# Reshaping a nanobody against a pentapeptide repeat protein

The starting design is a 126-residue nanobody that the model cannot place with confidence on its target, a pentapeptide repeat protein from *Chlorogloeopsis fritschii* (possibly a single domain of it). All structures and shifts in binding here come from computation, not measurement.

Target: MIEGILEGCNMEGASLRNAGLGDSTIGDTNLRNANLEGCSGEISMINVELTGAVGFRPSIVFAGYRKLTLPDGRFIADWQTEEI

Starting nanobody: QVQLVESGGGLVQAGGSLRLSCAASGRNWDLYAMGWFRQAPGKEREIVGAIDGIGRRKYYADSVRGRVTISRDYAQNTVYLQMNSLKPEDTAVYYCAAKRGSYTRLESFTKGYEYWGQGTQVTVSS

Structure prediction before any mutation:
């Protein structure tokens, strides 16, 4: 289980498969082409790039999101302006 | 350079309202939770309320629940504390504070604040 902040990381292509994300916040992080299959937790994402990531589910960001680029390339300003 | 500056304090009659502001500068505050604390003479400093970096999760101390609202304006890097139905017991110096981290649990909002403002006095007369 991961709790805390991941900030300013380049995790392009990284495998987080089956990772327990806990109450993590991920910010300013490149997750292009990352594998998020099977991740669990109540996390938030601020300024995160997910283009091409696999296994992303909207429930992963239950805690909220701002400045989020989705796997299909769509950009969401925040959880209040557009649901995913 | 990092700075938190409170404003909006003053003298108010019981039952009145005040809005405190905390202007944050000197860095990107998007990942920071922001909190309001207060300290009355002879008492320990206590949390009043907090809001996470996303702005979705908020905490309020029991002593003020239902009477205060915390909000933030990301474009202006400003956090607000709206206080209504003020009581003499609310008289204190109010401090803005900031910390990094995920704040999805109640206890995460109350500890670990790294940056603090100078404080603004709120005085509630009976």
């Amino acid at each position: 289980m991961i709790e805390g902040i991941l900030e300013g990381c380049n995790m392009e292509g990284a495998s987080l498969r089956n990772a327990g994300l806990g109450d993590s916040t991920i910010g300013d992080t490149n997750l292009r082409n990352a594998n998020l299959e099977g991740c669990s937790g109540e996390i938030s994402m601020i300024n995160v790039e997910l283009t091409g990531a696999v296994g992303f589910r909207p429930s992963i960001v239950f805690a909220g999101y701002r400045k989020l680029t989705l796997p299909d390339g769509r950009f969401i300003a925040d959880w209040q302006t557009e649901e995913i | 350079q990092v700075q938190l500056v409170e404003s909006g304090g003053g003298l108010v009659q019981a039952g009145g309202s005040l809005r405190l502001s905390c202007a944050a500068s000197g860095r990107n505050w998007d990942l920071y939770a922001m909190g309001w604390f207060r300290q009355a003479p002879g008492k320990e400093r206590e949390i009043v309320g907090a809001i996470d970096g996303i702005g979705r999760r908020k905490y309020y101390a029991d002593s003020v629940r239902g009477r205060v609202t915390i909000s933030r304006d990301y474009a202006q890097n400003t956090v607000y504390l709206q206080m209504n139905s003020l009581k003499p017991e609310d008289t204190a110096v109010y401090y803005c504070a900031a910390k990094r981290g995920s704040y999805t649990r109640l206890e995460s909002f109350t500890k670990g604040y790294e940056y603090w403002g100078q404080g603004t006095q709120v005085t509630v007369s009976s």

Numbering runs sequentially along each chain rather than by an antibody scheme. Each step alters the parent sequence, meaning the best design so far.

## Step 1: L31F, G53P, I54V

The model suggests that L31F, G53P and I54V together raise affinity, and they are kept. The nanobody now has a defined pose. In CDR1, Phe31 lies against target Glu7, Gly27, Asp28 and Ile46. In CDR2, Val54 rests on target Ile46, Gly64, Tyr65 and Arg66 and hydrogen-bonds through its backbone to Trp79, while Pro53 only grazes the surface. Hydrophobic cover for Ile46 is a plausible gain, though no single change can be credited.

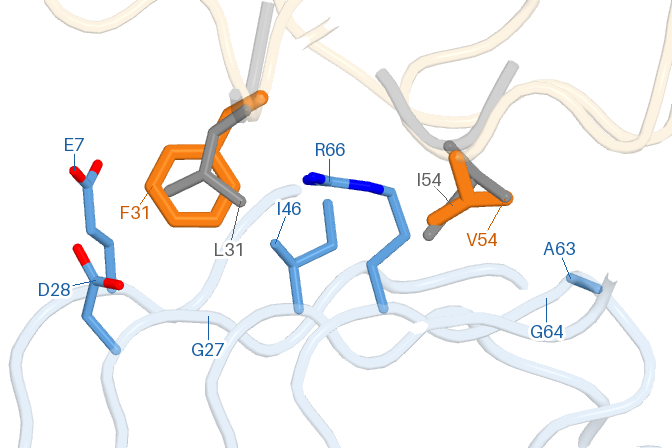
I54V and L31F near target Glu7, Ile46 and Arg66, with old side chains gray, new ones orange and target residues blue. Only one of the repeated predictions is pictured each time, with dashes for its possible hydrogen bonds; only those that persist from model to model count as bonds in the text.

## Step 2: N28G

The predicted effect of N28G is favorable, and it is carried forward. This CDR1 position hardly meets the target, brushing Asp28 before and Glu7 after. Elsewhere, binder Tyr32 settles on target Ile5, Val54 on Trp79 and Arg100 on Gly4, while salt bridges from binder Asp30 to Lys67 and Arg100 to Glu7 break. Glycine's flexibility probably lets the loop seat better.

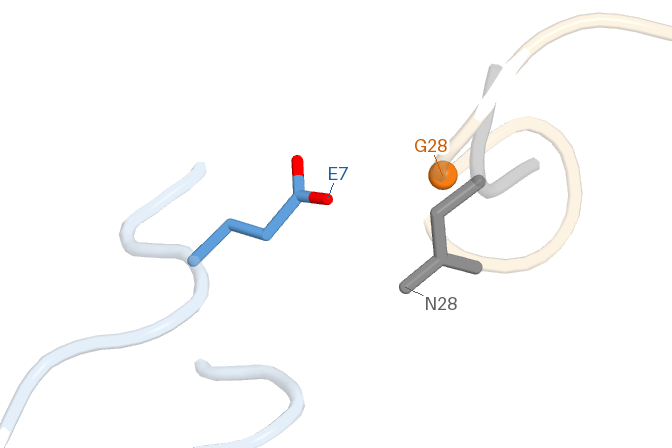
N28G beside target Glu7, with the old binder laid onto the new pose.

## Step 3: D30E, S102G

Carrying D30E and S102G, the binder improves in predicted binding and becomes the parent sequence. The longer Glu30 keeps the salt bridge to target Arg66 and also reaches Lys67. In CDR3, Gly102 gives up serine's hydrogen bond to target Ser44 but extends its backbone bonding to Asp23. Neighboring Tyr103 gains hydrogen bonds to target Asp23, Ser24 and Thr25. Either loop could account for the gain.

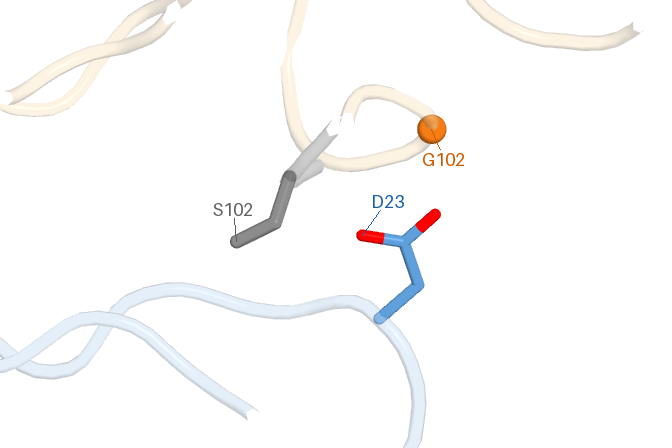
S102G beside target Asp23, with the old binder laid onto the new pose.

## Step 4: F31Y, T110V

F31Y with T110V appears to impair modelled binding, so both are dropped. Tyr31 keeps most of phenylalanine's packing but loses contact with target Asp28 and the backbone hydrogen bond to Thr25. CDR3 position 110 makes no lasting contact either way. The added hydroxyl may displace the ring, although an indirect cost from Val110 is possible.

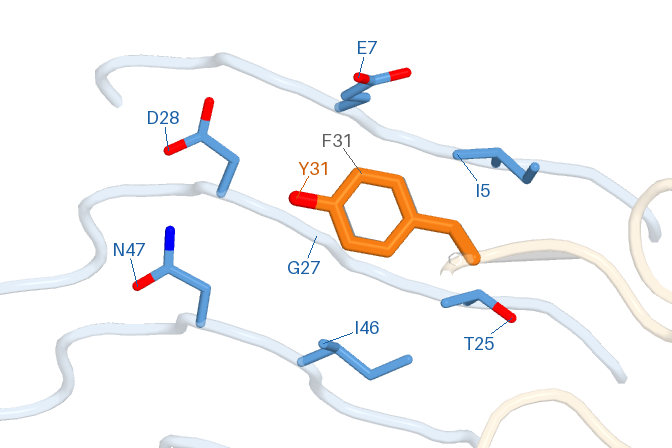
F31Y among target Ile5, Glu7, Thr25, Asp28 and Ile46.

## Step 5: G28D

The model suggests that G28D lowers affinity, and glycine stays. The new aspartate finds no partner. Binder Arg100 regains its salt bridge to target Glu7, but Phe31 and Tyr32 lift off Ile5. This echoes step 2: with either asparagine or aspartate here, CDR1 seems to pack less well.

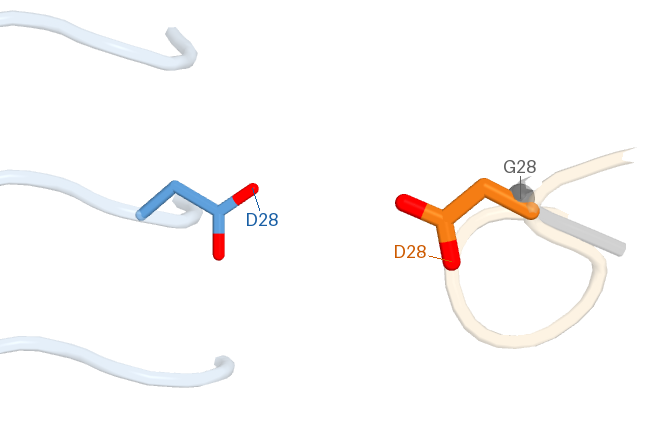
G28D near target Asp28, with the old binder laid onto the new pose.

## Step 6: K99R

The computed effect of K99R is about neutral, leaving the parent sequence unchanged. Neither side chain engages the target steadily from this CDR3 position. Binder Arg57 gains packing on target Phe62 while Tyr103 loses its hydrogen bonds to Asp23, Ser24 and Thr25, shifts that may offset each other.

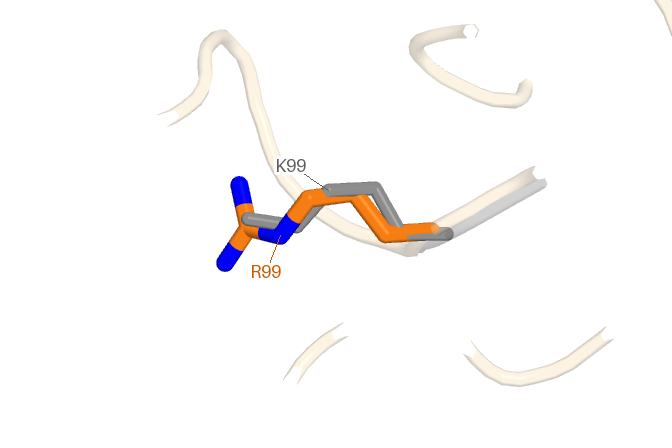
K99R, with no target residue close enough to draw.

## Step 7: F31I, P53R, Y103F

Carrying F31I, P53R and Y103F, the binder is severely impaired in predicted binding, and the set is discarded. It no longer docks convincingly. Isoleucine removes the flat ring spanning target Ile5 to Ile46, arginine puts bulk and charge where proline skimmed Thr25 and Ile46, and Phe103 lacks tyrosine's hydrogen-bonding hydroxyl. Any of these could be responsible.

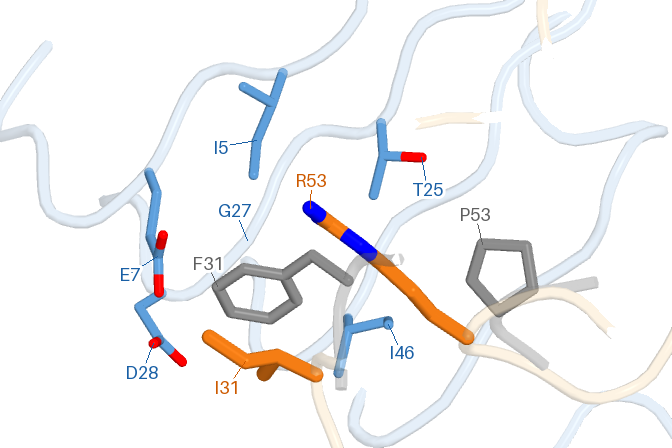
F31I and P53R near target Ile5, Glu7, Thr25 and Ile46.

## Step 8: V54L, G101H, Y103T

V54L, G101H and Y103T appear to impair modelled binding badly and are not kept. No reliable pose remains. Leucine may overfill valine's site between target Ile46 and Trp79, histidine may crowd CDR3 near Gly4 and Asp23, and threonine may not reach tyrosine's partners.

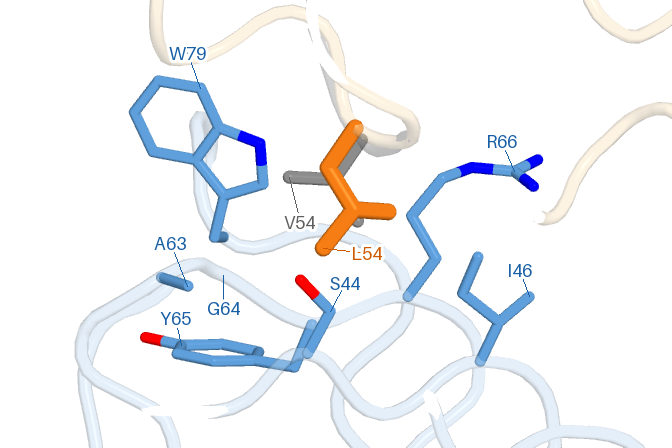
V54L among target Ile46, Gly64, Tyr65, Arg66 and Trp79.

## Step 9: V54K, R100I, T104K

The model suggests that V54K, R100I and T104K leave affinity far lower, so the parent sequence stands. The pose is again undefined. Lys54 brings positive charge to a packing site beside target Arg66. In CDR3, the other changes replace Arg100, which lay on target Ile5, and Thr104, which hydrogen-bonded to Asp23. Their costs cannot be separated.

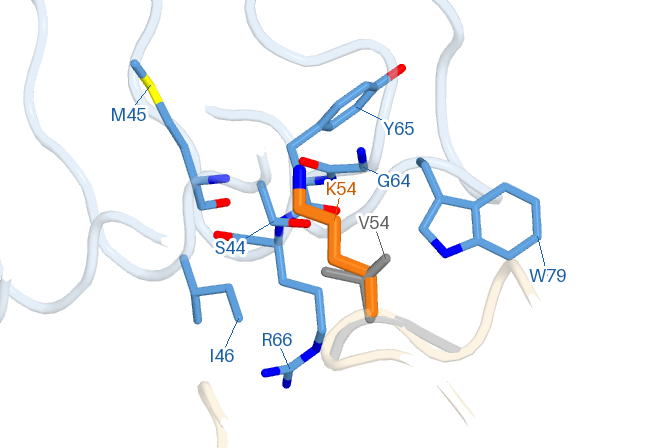
V54K near target Ile46, Arg66 and Trp79, with the variant laid onto the earlier design's pose.

## Step 10: K99R, Y103N

The predicted effect of K99R with Y103N is favorable, and both are adopted. Arg99 now forms a salt bridge with target Glu3. Asn103 preserves tyrosine's hydrogen bonds to target Asp23, Ser24, Thr25 and Ser44, adds a side-chain bond to Asp23 and packs on Ala63, though binder Phe31 leaves Thr25. A compact amide that both donates and accepts hydrogen bonds suits this polar patch. Since K99R alone was neutral, the gain likely needs Asn103, perhaps in concert with the arginine.

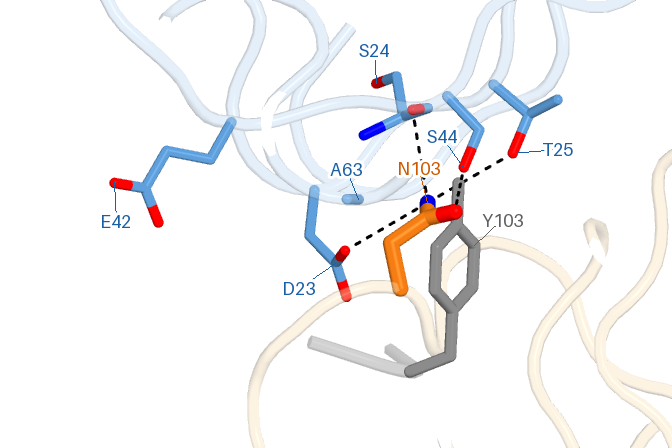
Y103N among target Asp23, Ser24, Thr25, Ser44 and Ala63.

## Step 11: T104D

Carrying T104D, the binder is essentially unchanged in predicted binding, and threonine is retained. Where threonine packed on target Glu42 and Ala63, aspartate lies against Asp23 and bonds to it through the backbone, but sits near Glu42's like charge. Binder Glu30 and Arg99 lose their salt bridges, while Phe31 and Asn103 gain packing on target Thr25 and Ile43, respectively. The trades seem to cancel.

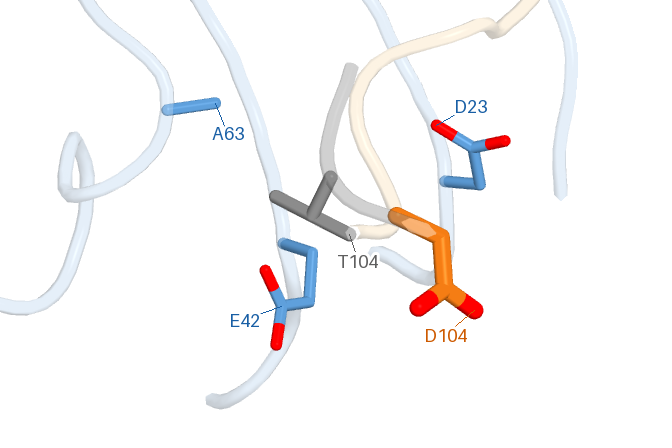
T104D near target Asp23, Glu42 and Ala63.

## Step 12: T104P, S108Q

T104P with S108Q appears to weaken modelled binding sharply, and the pair is rejected. Threonine's packing and serine's light touch on target Asp23 both vanish, as does the backbone hydrogen bond from binder Asn103 to Asp23. Proline, rigid and lacking a backbone NH, may distort this part of CDR3, though Gln108 could contribute.

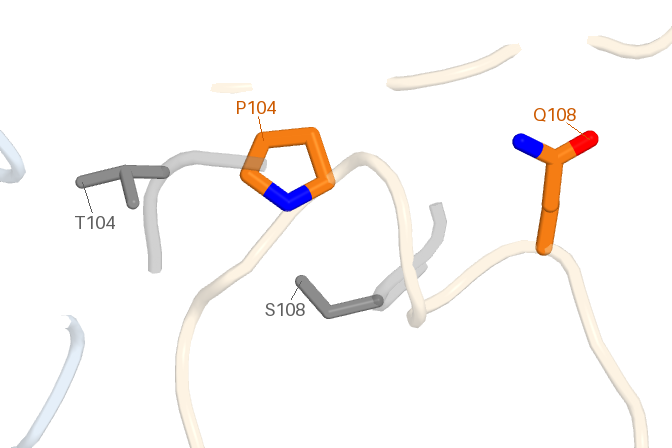
T104P and S108Q, with the old binder laid onto the new pose and no target residue close enough to draw.

## Step 13: Y32G, N103R

The model suggests that Y32G and N103R greatly reduce affinity, and neither is kept. Gly32 leaves tyrosine's place on target Ile5 empty. Arg103 rests on target Asp23 and pairs with Glu3, but asparagine's hydrogen-bond network is gone. Binder Arg27 gains a salt bridge to target Glu7 as Glu30 and Arg99 lose theirs. The new charge pairs apparently cannot replace the lost fit.

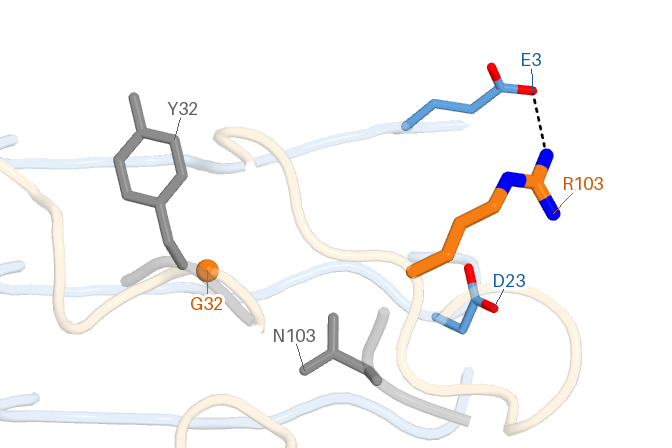
N103R and Y32G with target Glu3 and Asp23, the old binder laid onto the new pose.

## Step 14: F31H, Y32W

The computed effect of F31H with Y32W is roughly neutral, so the parent sequence stays. His31 reproduces phenylalanine's packing and adds a hydrogen bond to target Glu7, while Trp32 covers Ile5 as tyrosine did. Binder Glu30 ends up near the like-charged target Asp28. These other rings seem acceptable, at least together.

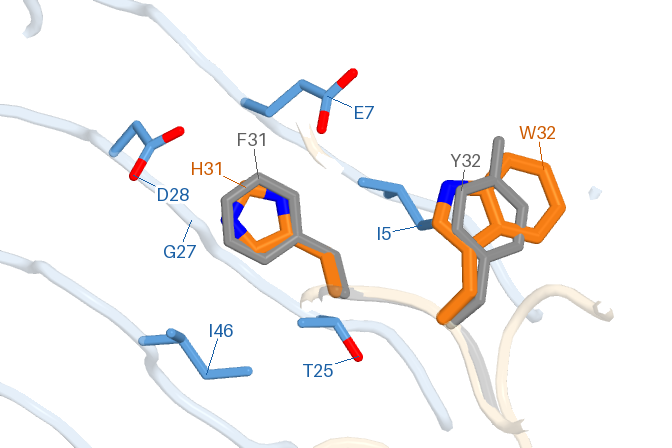
F31H and Y32W near target Ile5, Glu7, Asp28 and Ile46.

## Step 15: K58T, K111S, G112N

Carrying K58T, K111S and G112N, the binder improves in predicted binding, and all three are kept. Position 58 in CDR2 and positions 111 and 112 in CDR3 make no persistent target contact before or after, so the contacts do not explain the gain.

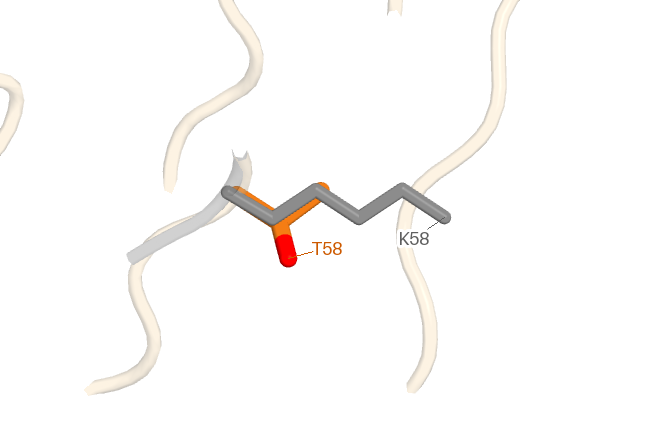
K58T, with no target residue close enough to draw.

## Step 16: G102R

G102R appears to impair modelled binding heavily, and glycine is retained. The backbone hydrogen bond to target Asp23 disappears, and arginine merely brushes that residue despite its opposite charge. Serine and glycine both supported the bond, so a bulky side chain probably prevents the backbone's close approach.

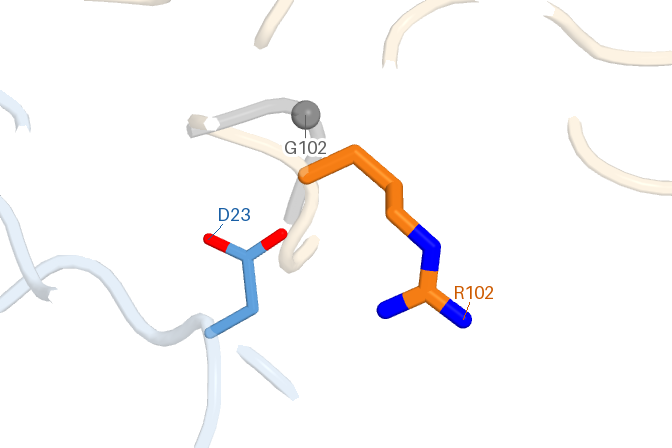
G102R beside target Asp23.

## Step 17: Y32Q, R57Y

The model suggests that Y32Q and R57Y leave affinity much lower, and both are dropped. Gln32 only skims target Ile5, whereas Tyr57 in CDR2 packs on Ala63, which arginine touched lightly. Losing the ring at 32 is the likelier cause, consistent with the glycine and tryptophan variants, but it is not isolated.

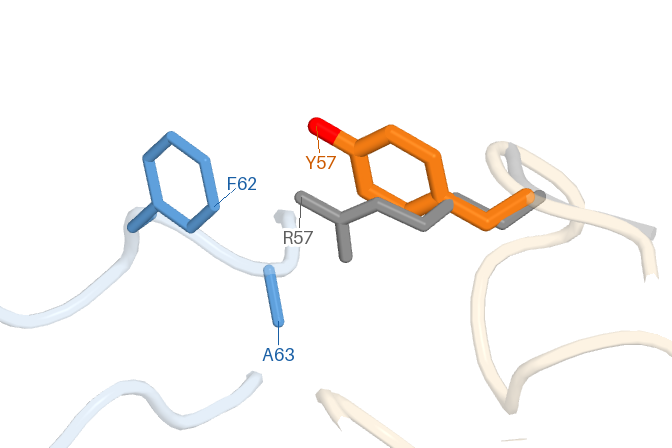
R57Y near target Phe62 and Ala63.

## Step 18: N103F, T104S, T110V

The predicted effect of N103F, T104S and T110V is strongly detrimental, and they are discarded. Phe103 cannot make asparagine's side-chain hydrogen bonds and just grazes target Asp23. Ser104 loses threonine's hold on Asp23 and Glu42, and Val110 stays out of contact. Binder Arg99 also releases target Glu3. Losing the polar network probably matters most, though the changes are not separated.

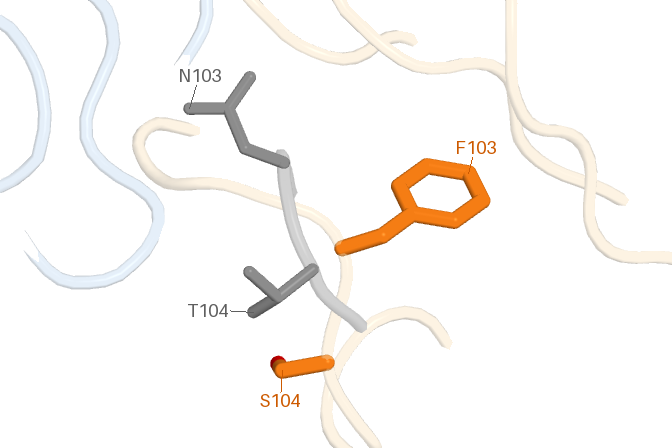
N103F and T104S, with the old binder laid onto the new pose and no target residue close enough to draw.

## What the predictions favor

The best design comes from step 15, with a confidently modelled interface and far better predicted binding than the start.

Final nanobody: QVQLVESGGGLVQAGGSLRLSCAASGRGWEFYAMGWFRQAPGKEREIVGAIDPVGRRTYYADSVRGRVTISRDYAQNTVYLQMNSLKPEDTAVYYCAARRGGNTRLESFTSNYEYWGQGTQVTVSS

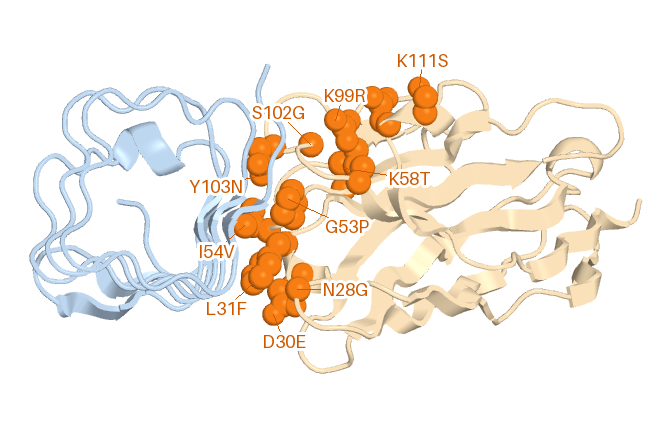
The final complex, with the target pale blue, the binder pale orange and side chains that differ from the start as orange spheres.

On the target's strands, the predictions favor close packing. Binder Phe31 spans Ile5, Glu7, Gly27 and Ile46, while Tyr32 and Arg100 cover Ile5. Rings suit positions 31 and 32, helped by glycine at 28, although Tyr31 fares worse in the one combination tried. Compact, hydrophobic Val54 fits between target Ile46 and Trp79, supported by binder Arg56 on Trp79 and framework Tyr74 on Arg66.

Around target Asp23, they favor a close CDR3 backbone and compact side chains: glycine at 102, asparagine at 103 to bond with Ser24, Thr25 and Ser44, and threonine at 104, where aspartate is also tolerated. Arg99 adds a salt bridge to target Glu3, but charge pairs are an unreliable guide, and binder Glu30 finishes without its own, close to target Asp28.

The clearest things to avoid are arginine at 102 and aspartate at 28. On the weaker evidence of combined changes, the predictions also disfavor removing the rings at 31 or 32, enlarging or charging 54, phenylalanine, threonine or arginine at 103, and proline at 104.